Mutating a nanobody against a bacterial ATP-binding protein

The target is a bacterial ATP-binding protein, or possibly one domain of it: MLNFKKKISLTSLDEEQNIISKKISELKPVKGFSQFVLYAISELFANINEHSKAKNAFIELKIDKEKCLIKISDDGKGLRKSYNQNKIYPKDDFSAIEFALSGLSTKNFRERGFGLYSVKKLALALGGEMVIESGKAKATIQKENIKFNHLKKDIKGLSITLKTNVREINFYKHME

The starting nanobody, numbered sequentially along its chain: EVQLVESGGGLVQAGGSLRLSCVASGITRGLNFMAWYRQPPGNERDWVATILIVLIDYADSVKGRFTVSRDNAKNTLYLQMNSLEPEDTATYYCWDFMRRIWGQGTLVTVSS

Here is the predicted structure of the unmutated complex.
Amino acid sequence: MLNFKKKISLTSLDEEQNIISKKISELKPVKGFSQFVLYAISELFANINEHSKAKNAFIELKIDKEKCLIKISDDGKGLRKSYNQNKIYPKDDFSAIEFALSGLSTKNFRERGFGLYSVKKLALALGGEMVIESGKAKATIQKENIKFNHLKKDIKGLSITLKTNVREINFYKHME
Amino acid sequence: EVQLVESGGGLVQAGGSLRLSCVASGITRGLNFMAWYRQPPGNERDWVATILIVLIDYADSVKGRFTVSRDNAKNTLYLQMNSLEPEDTATYYCWDFMRRIWGQGTLVTVSS
């Protein structure tokens, strides 16, 4: 079982990732699951490092025998402003989420979208869901359906929540 | 721009050994999420071995015979292959999970 929440400065993000990764590697709850968690956290932290201009990242991680929650957020620009900085102009915050899910990168140095696509794909294969919140928009992805909602209050940065079952997955087959 | 270049492939007799290298250029945060895959002639690409920060994992078919390792100072990923069998004949590729890039591959041929 693993259960913690932590605020991490961006200057400490790499060090904290190594600490968290050691804890996850020691769990070994089922085949392939630790690899999913390590990959998901690394992709989401990389997004913060490379695109967010955040000062802080926030992680909540809860893993027991049956369920997993990974929530990673930052206090940076959010999706729409990250796209705008790279001269891509989604119509609104909902469109910015659709761009990120379609595999379209912010084009600032790396093609992003594929990392979010892969994280989504793995979470769904584990019988779970992915929630994306940025600006005024919230997207809930479950069983290959996307539901959008307006947030009453804008959020700062980007928030990604993964909720999955803890079960076996052929991680390497899903990743190629 | 990040590039991966494999080397060390060749022809070897069954029971022999080879060490493959994958040199990465243009990286800034080390080789923390890397894998070896292989593609046998006429077949699909199969996973072989992985390093995920501290977690190391192997396909059942190579466990005990192959060892993956890395030298972050040299930005190099290694695959030590011992007790080679004809079924290990394939083009071997390194893969970077985070950057989603393949190397160009290095051919290993194991003769009986």

Every structure here, and every gain, loss or tie, is computed rather than measured.

Problem: In the binder, CDR1 Arg29 rests on target Asn49, CDR2 Val54 meets target Ser21, and CDR3 Arg100 hydrogen-bonds to target Ser118. Would you expect R29H/V54I/R100H to help it engage?

Solution: No, it should hinder engagement. Ile54 adds target Lys22, but both histidines only graze the surface and the Ser118 bond disappears. Histidine may lack arginine's reach, though the three effects cannot be separated. The starting design remains the current lead.

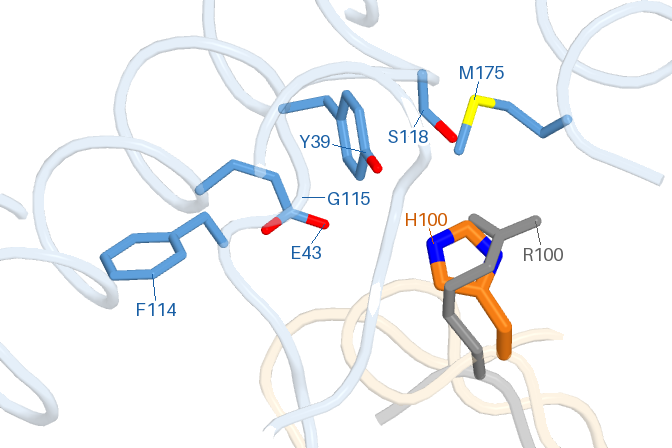
R100H, with the old side chain gray, the new one orange, and target residues including Tyr39, Glu43 and Ser118 blue. Throughout, dashed lines are the polar contacts of just the one model drawn; some don't hold up in repeat predictions, and the text doesn't count them.

Problem: The binder's CDR2 Leu52 lies against target Gln35. Where does L52I stand relative to the current lead?

Solution: Behind it in predicted binding. Ile52 adds target Leu38 and Phe171, but binder Leu55 and Asp57 lose target Gln35, and binder Ile53 loses target Gln17. Branching closer to the backbone probably unsettles these neighbours.

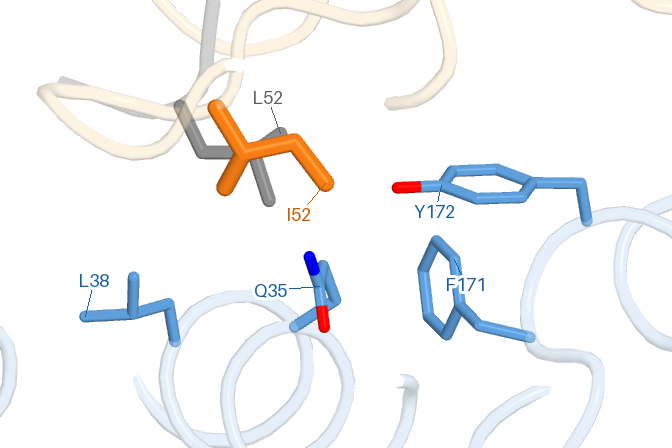
L52I beside target Gln35, Leu38, Phe171 and Tyr172.

Problem: The binder's CDR1 Phe33 covers target Leu38, Tyr39 and Ser42, while its Leu52 touches Gln35 on the same helix. In the model, does F33Q/L52A tighten or loosen the complex?

Solution: It loosens the modelled complex greatly, leaving no reliable pose to inspect. Making one hydrophobic side chain polar and shortening another plausibly removes too much packing.

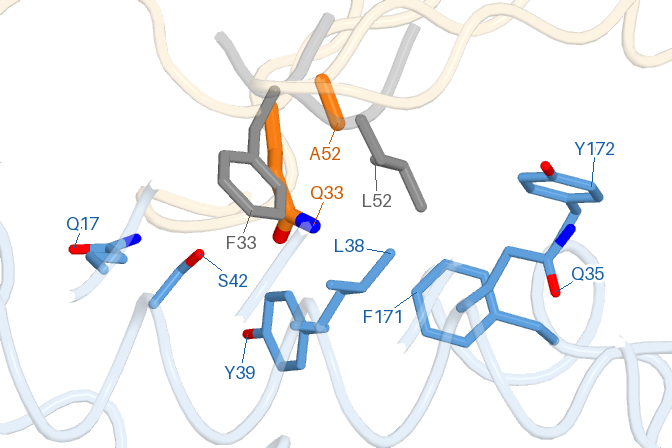
F33Q/L52A with target Gln35, Leu38, Tyr39 and Ser42.

Problem: In the binder's CDR2, Thr50 and Asp57 both touch target Tyr172, and Asp57 hydrogen-bonds to it and to target Gln35. Does T50I/D57W lose affinity?

Solution: Yes, predicted affinity falls sharply, and the binder cannot be placed with confidence. Two bulkier, greasier residues may crowd Tyr172 while depriving it of polar partners.

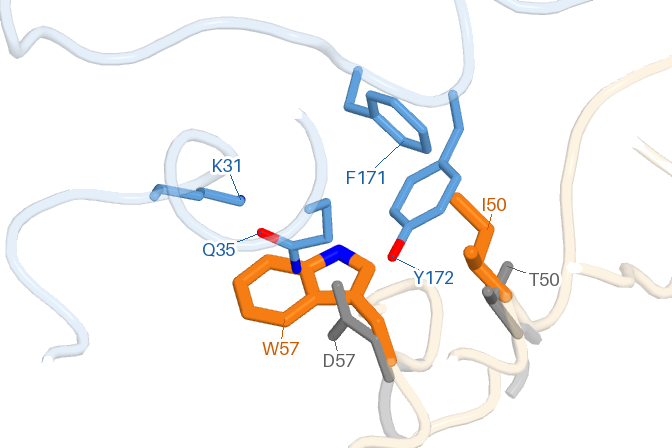
T50I/D57W laid onto the earlier pose, near target Gln35 and Tyr172.

Problem: The binder's CDR3 Phe97 nestles against target Phe171, Tyr172 and Met175, its Phe33 covers the helix around target Tyr39, and its Arg100 bonds to target Ser118. Should F33I/F97R/R100Q help engagement?

Solution: No, it is expected to hinder it. Arg97 takes over the Ser118 bond, Gln100 has no lasting partner, and Ile33 loses target Leu38. The pose shifts, and framework Tyr37 loses its bond to the backbone of target Tyr172. A charge in a hydrophobic patch is one possible culprit. The starting design still leads.

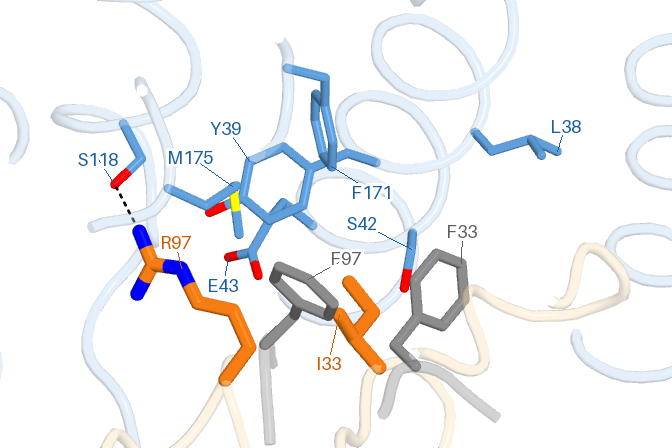
F33I and F97R among target Tyr39, Ser118, Phe171 and Met175.

Problem: The binder's CDR2 Ile53 touches target Gln17 and Ser21, and its Val54 also meets Ser21. Where does I53F/V54A stand against the current lead?

Solution: Ahead in predicted binding, so it becomes the current lead. Phe53 lies on target Gln17 and Asn18, while Ala54 touches target Ser21 and Lys22 and bonds to Ser21 through its backbone. Together they may seat the loop better on this helix.

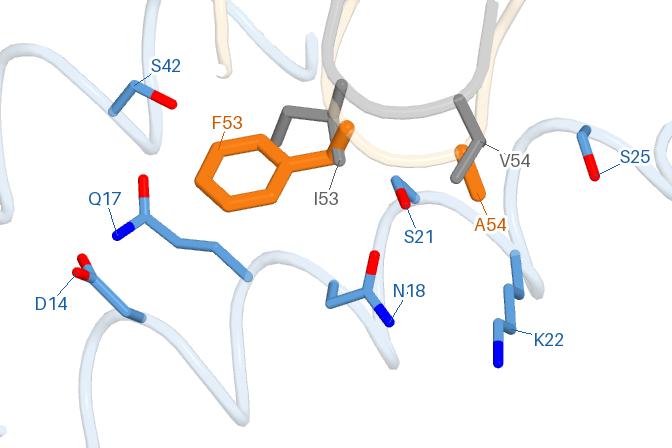
I53F/V54A facing target Gln17, Asn18, Ser21 and Lys22.

Problem: The binder's CDR1 Gly30 has no stable contact with the target. Does G30P tighten or loosen the modelled complex?

Solution: Neither, by prediction, so the current lead stays. Pro30 just brushes target Asp14. Proline restricts the backbone, which this loop seems to tolerate without benefit.

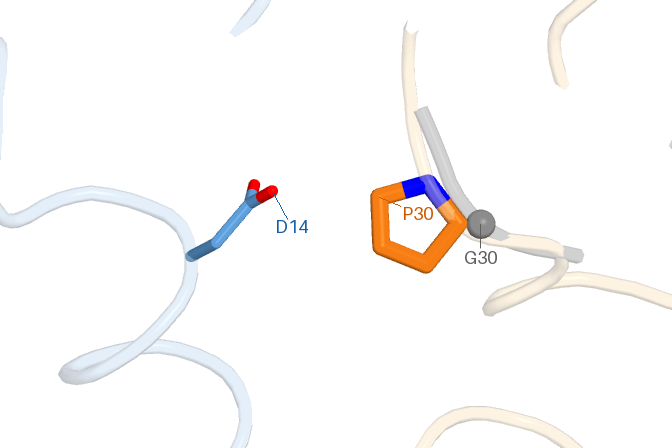
G30P near target Asp14.

Problem: Binder Phe53 sits on target Gln17 and Asn18. Does F53L cost affinity?

Solution: No, predicted affinity is preserved, and the current lead is unchanged. Leu53 touches target Gln17, Ser21 and Leu38. Framework Glu44 gains a salt bridge to target Lys173, while binder Phe33 and Met98 lose target Tyr39. These changes may cancel, and the ring appears dispensable.

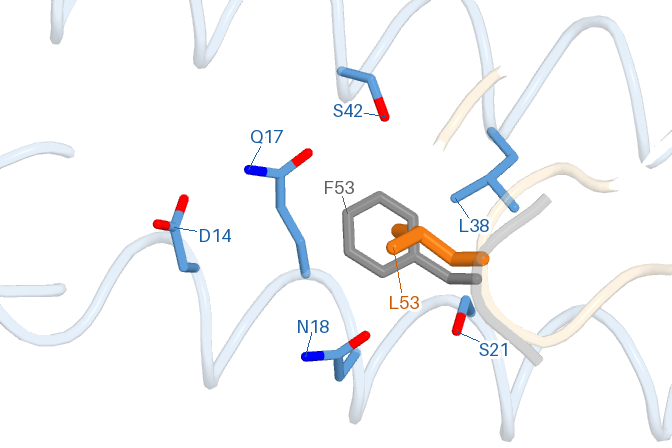
F53L with target Gln17, Asn18, Ser21 and Leu38.

Problem: Binder Thr50 leans on target Tyr172 without hydrogen-bonding to it. Would you expect T50S to help?

Solution: Yes, it should help, and this design becomes the current lead. Ser50 keeps the contact and adds a hydrogen bond to Tyr172. Removing threonine's methyl group probably lets the hydroxyl turn toward the tyrosine.

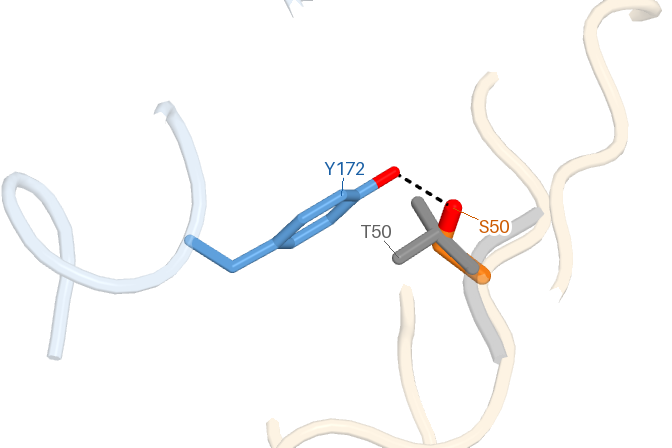
T50S beside target Tyr172.

Problem: Binder Asp57 bonds to target Gln35 and Tyr172. Binder Arg100 now bonds to target Tyr39 and Ser118 and forms a salt bridge with target Glu43. Where does D57S/R100S stand?

Solution: Behind the current lead in predicted binding. Ser57 keeps only the Gln35 bond, and Ser100 merely rests on target Arg112. Short, neutral serines probably cannot sustain the polar network, although either mutation could account for the loss.

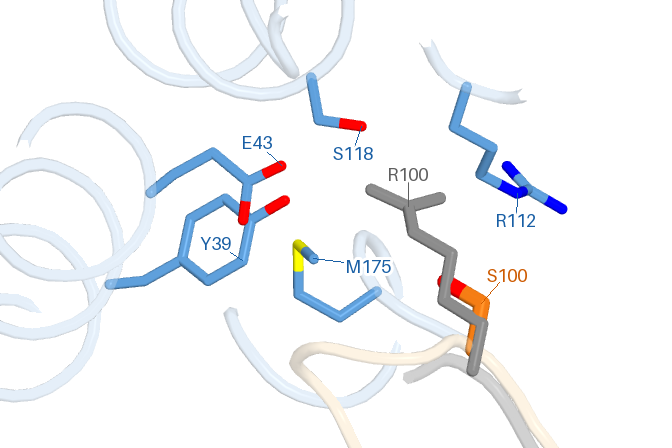
R100S with target Tyr39, Glu43, Arg112 and Ser118.

Problem: In the binder, Gly30 has no steady partner, Phe33 covers target Leu38, Tyr39 and Ser42, and Phe53 meets target Gln17 and Asn18. Does G30P/F33M/F53L tighten or loosen the complex?

Solution: It tightens the modelled complex and becomes the current lead. Met33 holds Tyr39 and Ser42, Leu53 meets target Gln17 and Ser21, and Pro30 stays unengaged. Binder Leu52 and Asp57 now press against target Tyr172, perhaps because flexible methionine lets the surfaces settle. G30P and F53L are each neutral on an earlier lead, but F33M is untested alone, so the credit belongs to the combination.

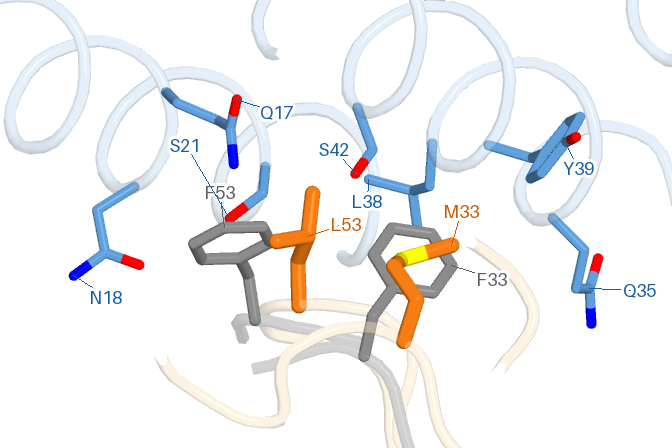
F33M and F53L facing target Gln17, Ser21, Tyr39 and Ser42.

Problem: Binder Ala54 touches target Ser21 and Lys22. Does A54V lose affinity?

Solution: No, computed affinity holds, and the current lead keeps alanine. Val54 meets the same two residues, suggesting room for either small side chain.

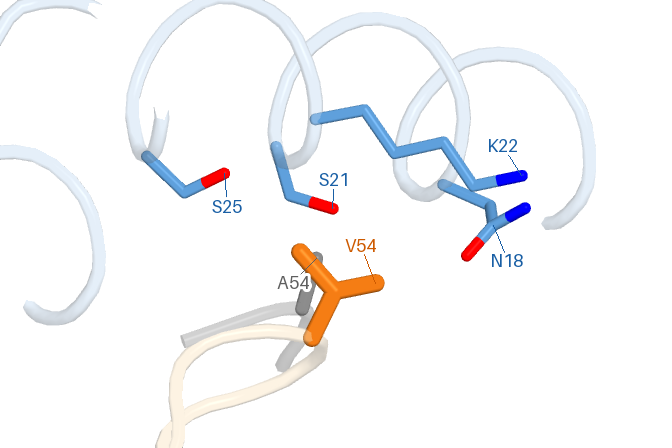
A54V beside target Ser21 and Lys22.

Problem: The binder's CDR1 Asn32 only skims target Gln17. Would you expect N32Y to improve engagement?

Solution: No, predicted engagement seems unaffected, so asparagine stays. Tyr32 hydrogen-bonds to target Asp14, and binder Arg29 and Trp95 gain contacts with target Glu50 and Glu176, respectively. The new bond may do little more than replace one to water.

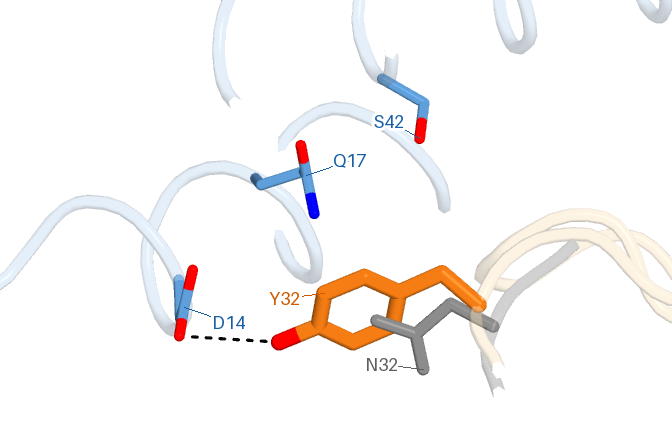
N32Y near target Asp14, Gln17 and Ser42.

Problem: Binder Phe97 now sits among target Tyr39, Phe171, Tyr172 and Met175. How does F97L compare with the current lead?

Solution: Level in predicted binding, and it is not adopted. Leu97 keeps Phe171 and Met175, while binder Arg100 gains a bond to the backbone of target Met175. Hydrophobic character may matter more here than an aromatic ring.

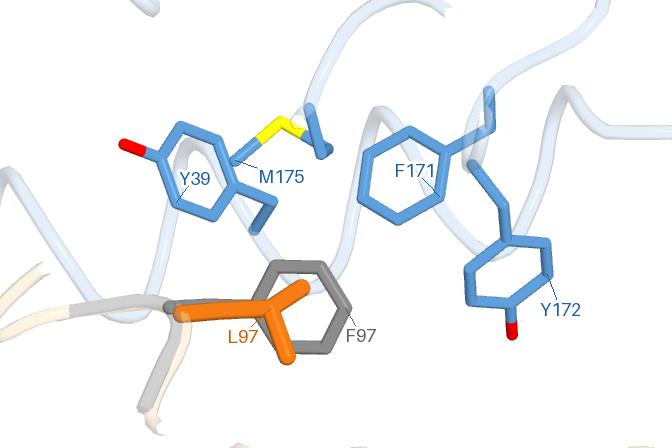
F97L among target Tyr39, Phe171, Tyr172 and Met175.

Problem: Binder Arg29 now forms a salt bridge with target Asp14. In the model, does R29H tighten or loosen the complex?

Solution: Neither; modelled binding is about the same and the current lead stays. His29 makes no lasting contact, so the bridge seems to add little. This hints that the R29H/V54I/R100H loss comes from its other mutations, although the background differs.

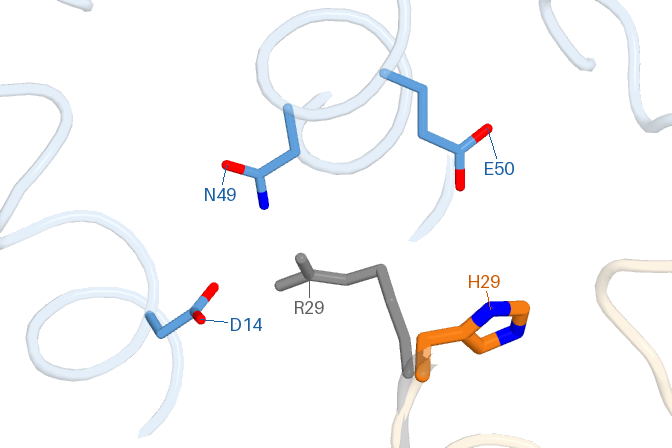
R29H with target Asp14, Asn49 and Glu50.

Problem: R29S puts a much shorter side chain in place of that same arginine, the partner of target Asp14. Is affinity lost?

Solution: No, predicted affinity is preserved, and the current lead keeps arginine. Ser29 also finds no steady partner. The salt bridge perhaps repays little more than the cost of stripping water from its charges.

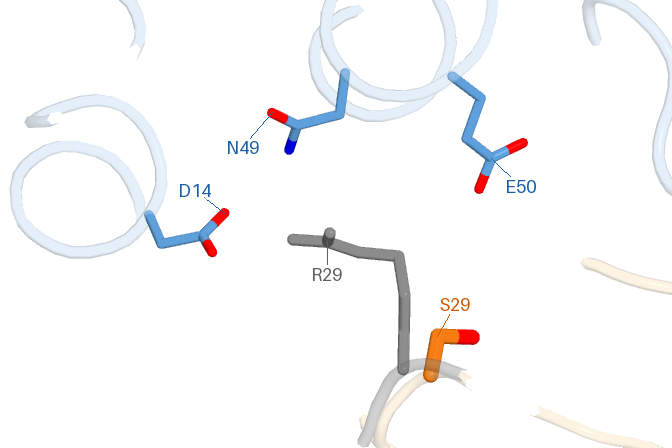
R29S with target Asp14, Asn49 and Glu50.

The best design overall carries G30P/F33M/T50S/I53L/V54A, has a confidently modelled interface, and is predicted to bind far better than the start.

Its sequence is: EVQLVESGGGLVQAGGSLRLSCVASGITRPLNMMAWYRQPPGNERDWVASILLALIDYADSVKGRFTVSRDNAKNTLYLQMNSLEPEDTATYYCWDFMRRIWGQGTLVTVSS

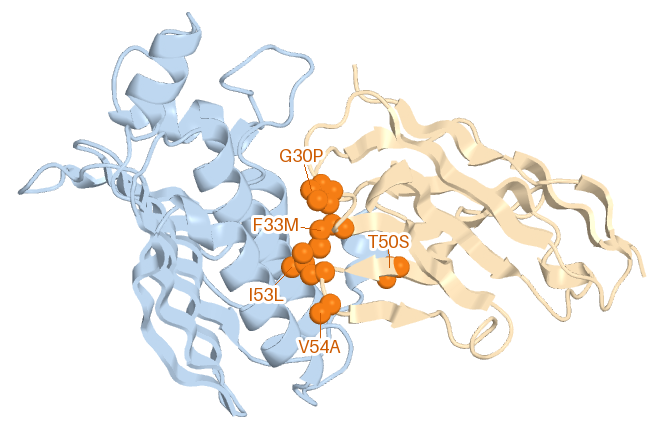
The final complex, with the target pale blue, the binder pale orange, and side chains that differ from the start as orange spheres.

The predictions favor a binder that surrounds target Tyr172 with both packing and hydrogen bonds. On the binder, that means a small hydroxyl at position 50, leucine at 52 and aspartate at 57, supported by framework Tyr37 and Trp47. Position 97 suits a hydrophobic residue, phenylalanine or leucine, against target Phe171 and Met175.

Along the other target helices, the favored combination places binder Met33 on target Tyr39 and Ser42, with binder Leu53 and a small residue at 54 near target Ser21. Binder Arg100 looks worth keeping for its reach to target Ser118, since every design replacing it falls behind, though always with other mutations present. Binder positions 29, 30 and 32 appear tolerant, and making or breaking a bond to target Asp14 changes little.

The predictions disfavor isoleucine at binder position 52 and, less certainly, a charge at 97. Above all, they argue against pairing bulky residues at 50 and 57, or stripping hydrophobic bulk from 33 and 52 together.